Mutating a nanobody against a mitochondrial rRNA methyltransferase

The target is mitochondrial rRNA methyltransferase 2 from Tremellales, possibly a single domain of it: MMGSMSGVRARDVAMSLDLVVAAWEFSRRTLRRAGDGEKPSFLKGRQVWPGGNLLVKFFMHPDLDEFCNQVLKPRFGKVYTEKPKASRAESSEAYWLCQGFKG

The starting nanobody, numbered sequentially along its chain, is: QVQLVESGGGSAQPGGSLRLSCAVSGSIDNIIEVGWFRQAPGKQRELVARIYPDADFTNYADSVKGRFTISRDNGWNTVYLQSNSLKPEDSAVYYCNVFKYDDSSGGYYYYWGQGTQVTVSS

A model of the two together, with the target as the first chain:
Amino acid sequence: MMGSMSGVRARDVAMSLDLVVAAWEFSRRTLRRAGDGEKPSFLKGRQVWPGGNLLVKFFMHPDLDEFCNQVLKPRFGKVYTEKPKASRAESSEAYWLCQGFKG
Amino acid sequence: QVQLVESGGGSAQPGGSLRLSCAVSGSIDNIIEVGWFRQAPGKQRELVARIYPDADFTNYADSVKGRFTISRDNGWNTVYLQSNSLKPEDSAVYYCNVFKYDDSSGGYYYYWGQGTQVTVSS
């Protein structure tokens, strides 16, 4: 018998990029975009990027790196990769802190 | 509710080409990902190629980079996989899929087609 399966609720870590992109799409709808004339500024020697910020959890994988380089980095002033201080050495869990949404 | 129907499969010689099509119908709003996966006998289903439309991002499995191209029409009614430089290792059932948020069920869901067979002679 043919026909597509009825919808299947999203599952675990193996679908990590799909879930990251879902979170990105949800967040981009609410993040403030930097205005066309807005420029980065400095406060106490630190760059301050105009626009909203996004924090997203991911599991390290080349596909995720590709997404970050092609999608996240061009759309934010700065993207940091953070691994929690209490990290278990075997864990591939990490976070992107994306600062200064440009649209 | 999304319906997916694959077509364009068949037999090919090594080095040959096939163009697969996936007709997408139903509720096509809120699509996050549209893609092609494949499964050979005795193996797990694996990614071939996928598009994230809103992010304007396309992602390929290493085994097909430079040989396969995923594309779609402007209305997202049809998703294509142009499969060039085919190898016997590409023989599999190819499945189209969609990942989307379903407003009626309030969650994220995967939808799959029934598949189309690709056979590359050895």

The site is helical. One stretch of the target presents nonpolar M15, L17, V21 and A22 among acidic D18 and E25, followed by R28. Another presents acidic D63 and E66 beside F67, Q70 and V71. All three of the binder's CDR loops reach this surface. The structures and binding effects described here come from computational prediction, not from experiment.

Each step mutates the binder and compares the result with the reference, the best design so far, which is initially the starting nanobody.

Step 1. R50W + Y108L ranks far worse. In the reference, R50 of CDR2 forms salt bridges with target D18 and D63, while Y108 of CDR3 rests on target A22. The mutant has no reliable pose. Losing a positive charge between acidic residues is a plausible cause, although Y108L may contribute.

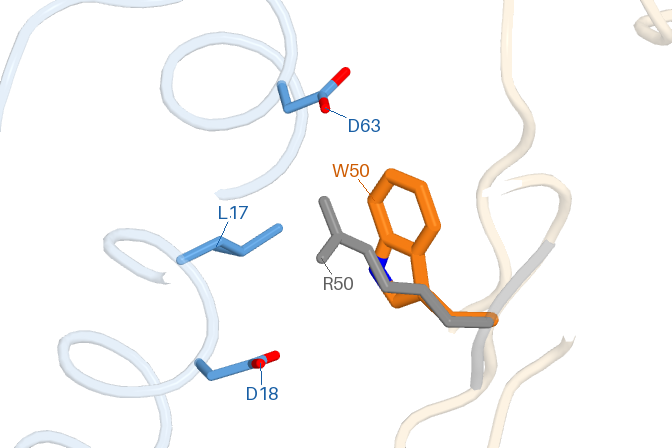
R50W is overlaid on the reference pose near target L17, D18 and D63, with the old side chain gray, the new one orange and target residues blue. Dashes in these pictures mark polar contacts in a single prediction; the text goes by what most predictions agree on, which may be fewer bonds.

Step 2. With F57P + G107Y, the modelled interface deteriorates sharply, and no dependable pose emerges. The ring of F57 in CDR2 ordinarily lies against target E66, F67, Q70 and V71, whereas G107 in CDR3 has no lasting contact. Proline offers less surface and restricts the backbone, which may explain the loss.

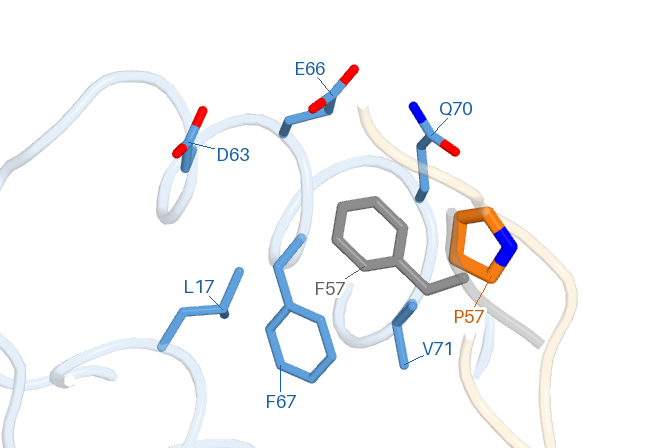
F57P is overlaid on the reference pose beside target E66, F67, Q70 and V71.

Step 3. F57W + Y111N is predicted to bind more weakly. W57 keeps the phenylalanine's contacts, reaches target L17 and hydrogen-bonds to target Q70. In CDR3, N111 gives up only a glancing contact with target M5. These contacts do not account for the decline.

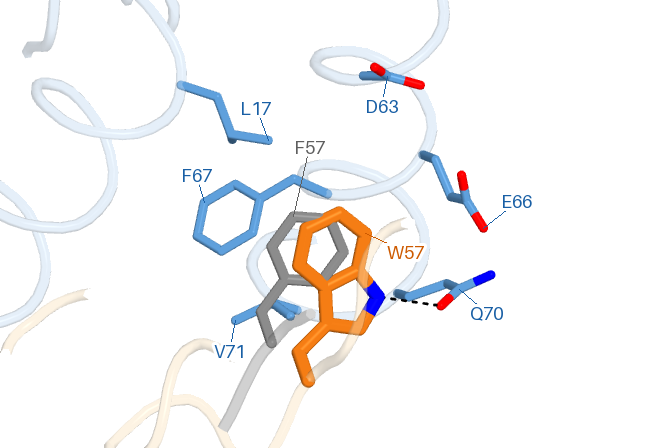
F57W is shown with target L17, E66, F67, Q70 and V71.

Step 4. A55W + Y109V ranks much worse and cannot be placed with confidence. A55 of CDR2 sits against target V71, while Y109 of CDR3 has no steady partner. A rigid indole may fit poorly there, or removing the tyrosine may disturb its own loop.

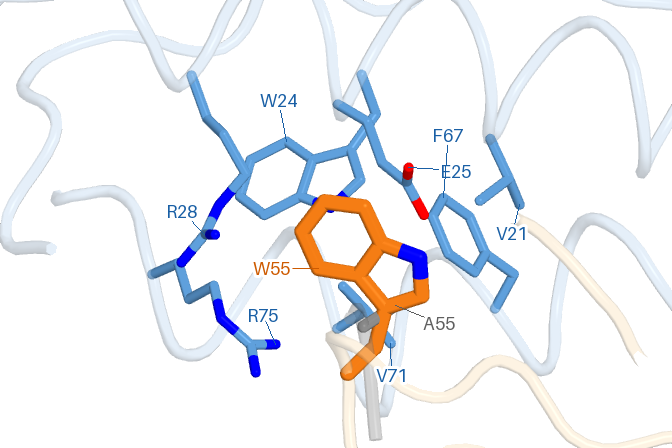
A55W is overlaid on the reference pose near target W24, E25, F67 and V71.

Step 5. Y110L + Y111F is predicted to bind far more weakly, with no trustworthy pose. Y110 of CDR3 packs against target M15 and D18 and hydrogen-bonds to D18, a bond that leucine's side chain cannot make. Since the binder's Y111 only grazes target M5, Y110L is the likelier cause.

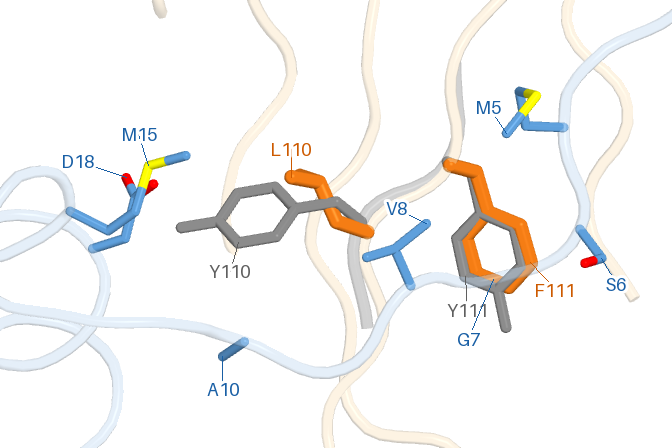
Y110L + Y111F is overlaid on the reference pose near target M5, M15 and D18.

Step 6. Under D54L + N59F, the modelled interface deteriorates greatly and the pose becomes uncertain. Both positions lie in CDR2. D54 pairs with target R28, despite lying against the like-charged target E25, and N59 hydrogen-bonds to target D63 and E66. Nonpolar replacements probably leave these charged groups poorly compensated.

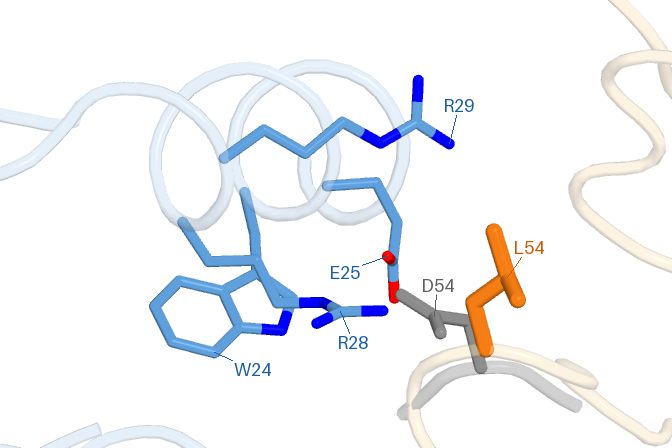
D54L is shown with target W24, E25, R28 and R29.

Step 7. I32Q + Y110P ranks far below the reference, and its placement is unresolved. I32 of CDR1 normally covers target V21, A22 and E25, a partly nonpolar patch that presumably suits glutamine less well. Proline at binder position 110 also removes the hydroxyl available to target D18.

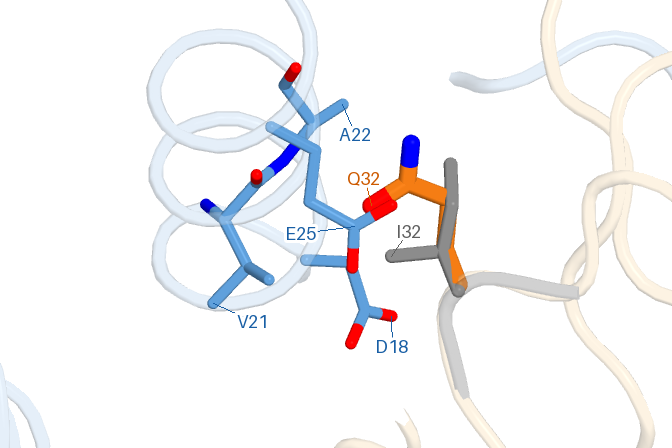
I32Q is overlaid on the reference pose beside target D18, V21, A22 and E25.

Step 8. For Y52L + D56Q, predicted binding is much weaker, and no convincing pose is found. Y52 of CDR2 lies against target L17, D18 and V21 and hydrogen-bonds to D18, while the binder's D56 makes no stable contact. Leucine keeps the nonpolar character but lacks the ring and hydroxyl, which probably matters here.

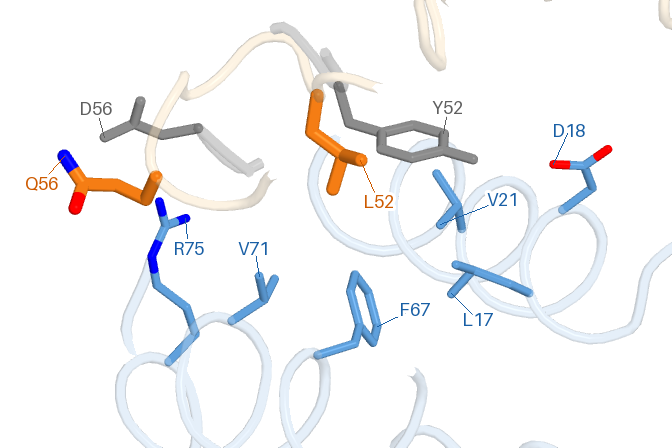
Y52L + D56Q is shown with target L17, D18, V21, F67 and V71.

Step 9. F99N + Y110L ranks far worse, again without a reliable pose. F99 and Y110 of CDR3 both press against target D18. Replacing both rings with smaller side chains probably uncovers this part of the helix, besides removing the tyrosine's hydrogen bond.

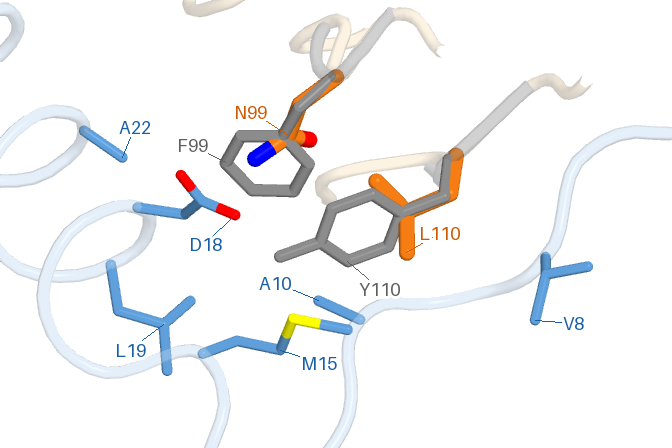
F99N + Y110L is overlaid on the reference pose near target M15, D18 and A22.

Step 10. With F99H + Y110I, the modelled interface deteriorates. H99 hydrogen-bonds to target D18, but I110 has no lasting contact. As the pose shifts, the binder's I32 leaves target V21 and A22 for D18, its A55 backbone bonds to target E25, and its K65 pairs with target E66. The new polar contacts apparently do not repay the lost packing.

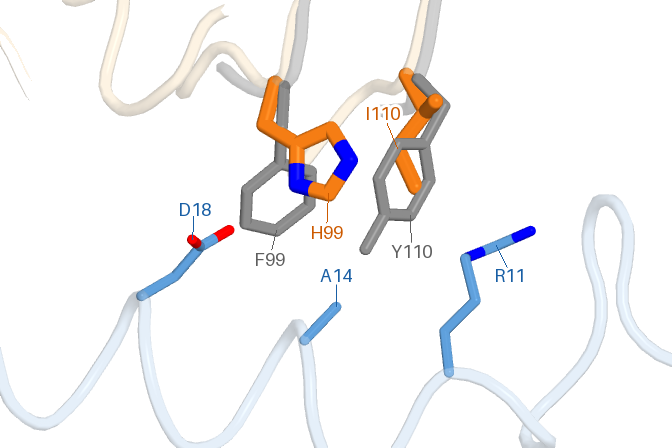
F99H + Y110I is shown near target R11, A14 and D18, with the old binder overlaid on the new pose.

Step 11. R50H + Y110R is predicted to bind much more weakly and yields no credible pose. Histidine is shorter than arginine and mostly neutral, so it is unlikely to preserve the salt bridges to target D18 and D63. An arginine replacing Y110, also near target D18, does not rescue the design.

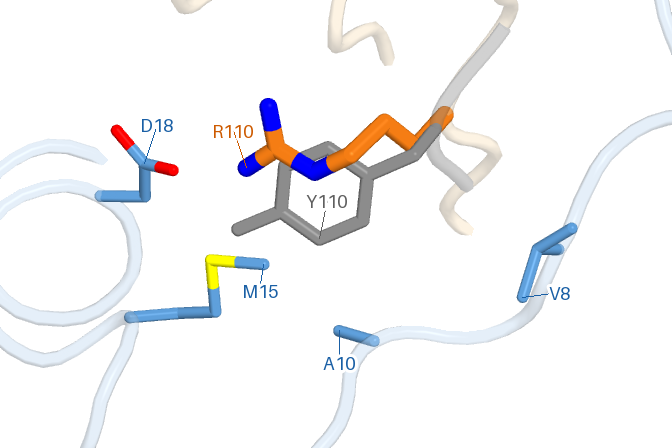
Y110R is overlaid on the reference pose near target M15 and D18.

Step 12. E33R + D54N ranks better and becomes the reference. In CDR1, E33 had placed a negative charge near target D18, and R33 turns that repulsion into a salt bridge. N54 removes the charge beside target E25 and exchanges the salt bridge with target R28 for a backbone hydrogen bond. Framework F37 now meets target M15, and the binder's F57 reaches target L17. A better match of charges is the likely explanation, though neither mutation is tested alone.

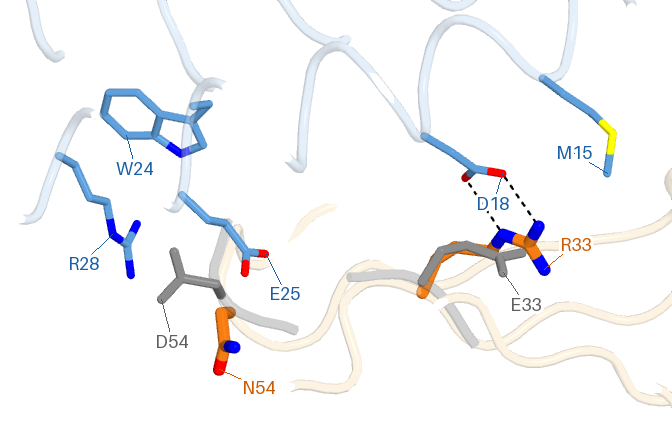
E33R + D54N is shown with target M15, D18, E25 and R28.

Step 13. N54R + F57N ranks worse than the new reference. R54 lies against target E25 but loses the backbone bond to target R28 and brings a positive charge near target R29. N57 only brushes target F67, Q70 and V71. Repulsion and lost packing may both contribute.

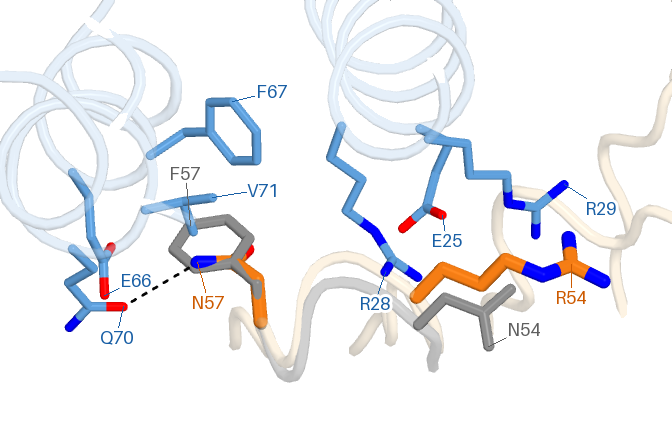
N54R + F57N is shown with target E25, R28, R29, F67, Q70 and V71.

Step 14. With A55E + G107R, the modelled interface improves, and both mutations are carried forward. A55 had only grazed the target in the reference. E55 hydrogen-bonds to target W24 and packs against target W24, E25, F67 and V71, apparently outweighing the like charge of E25. Unlike the tryptophan of step 4, it is slender and flexible. The pose shifts: the binder's N54 bonds to target E25 instead of R28, its F99 gains target A22, and its F57 leaves target L17. R107 has no steady contact, but an indirect contribution remains possible.

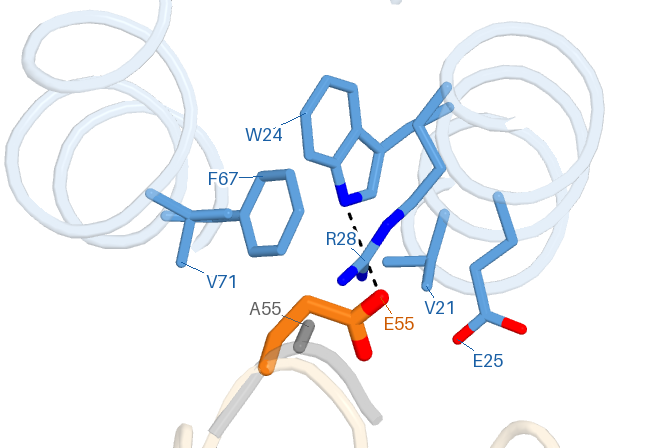
A55E is shown with target W24, E25, F67 and V71.

Step 15. R50N + F57S is predicted to bind far more weakly, with no secure pose. In the current reference, R50 hydrogen-bonds to the backbone of target A14, lies along target L17 and pairs with target D63. Asparagine lacks that reach and charge, and serine can hardly cover the target patch under F57.

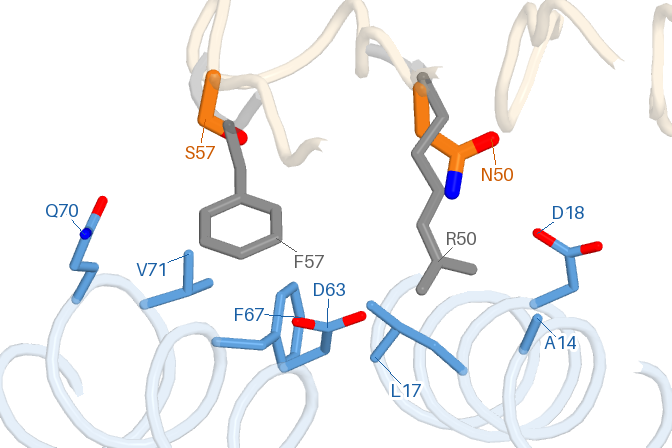
R50N + F57S is overlaid on the reference pose near target A14, L17, D63, F67 and V71.

Step 16. R50L + F57I ranks much worse. L50 merely skims target A14, and I57 makes only marginal contact with target Q70 and V71. The pose moves, and the binder's E55 loses its hold on target W24. Hydrophobic character alone seems insufficient to replace this arginine and ring together.

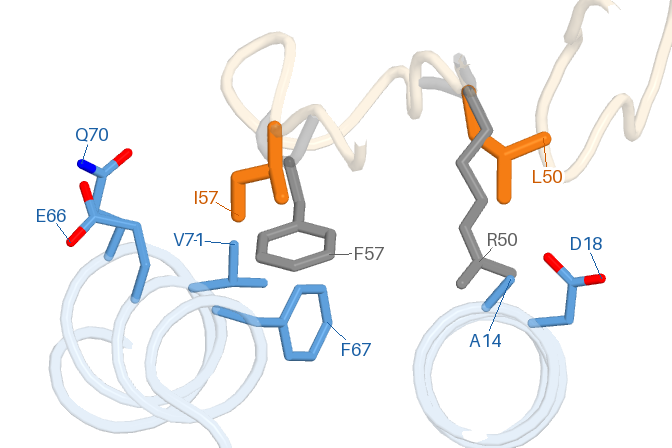
R50L + F57I is shown near target A14, Q70 and V71, with the old binder overlaid on the new pose.

Step 17. For R50K + F99M, predicted binding is weaker. K50 keeps the bond to the target A14 backbone but pairs with target D18 instead of D63 and leaves target L17. M99 retains target D18 but loses A22. In the shifted pose, the binder's K65 pairs with target D63, its F57 loses target V71, and its N59 trades packing on target D63 and a bond to E66 for contact with L17. Keeping the charge and the nonpolar character is apparently not enough, so side-chain shape probably matters too.

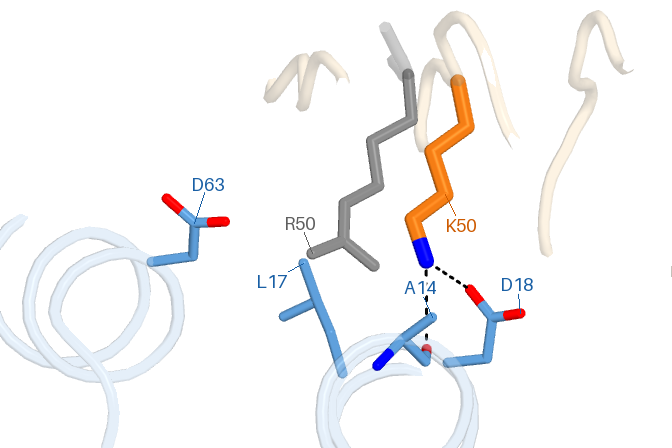
R50K is shown with target A14, L17, D18 and D63.

The best design is the one from step 14, carrying E33R + D54N + A55E + G107R. It ranks far better than the starting nanobody, although its predicted interface is only moderately confident.

Its sequence is: QVQLVESGGGSAQPGGSLRLSCAVSGSIDNIIRVGWFRQAPGKQRELVARIYPNEDFTNYADSVKGRFTISRDNGWNTVYLQSNSLKPEDSAVYYCNVFKYDDSSGRYYYYWGQGTQVTVSS

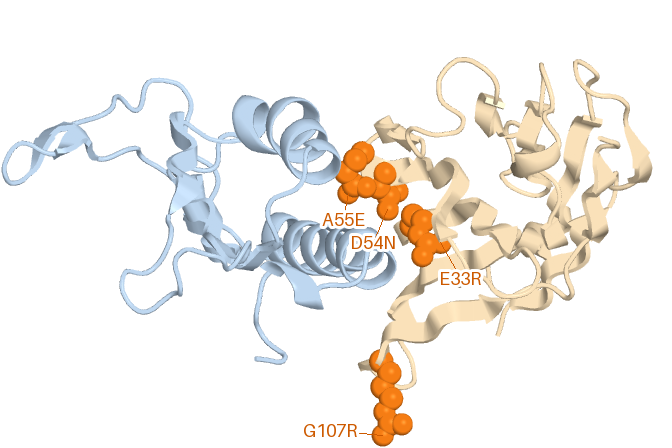
The final complex is shown with the target pale blue, the binder pale orange and the mutated side chains as orange spheres.

Because every mutation is tested in a pair, the preferences of individual positions remain inferences. The predictions favor a binder that answers the target's acidic residues with positive charges and hydrogen-bond donors. Target D18 is central, accepting a salt bridge from R33 and hydrogen bonds from Y52 and Y110. Target D63 is met by R50 and by N59, which also bonds to target E66. Near target E25, the favored arrangement is a neutral, polar N54 beside a flexible E55 that reaches target W24.

For packing, the predictions favor F57 over target F67, Q70 and V71, and I32 on target V21 and A22. The rings of F99 and Y108 also meet target A22, while F37 and Y110 cover target M15. The changes to avoid, by the same predictions, are an acid at binder position 33, leucine or arginine at 54, tryptophan at 55, and replacement of R50, Y52, F57, F99 or Y110, even by a chemically similar residue.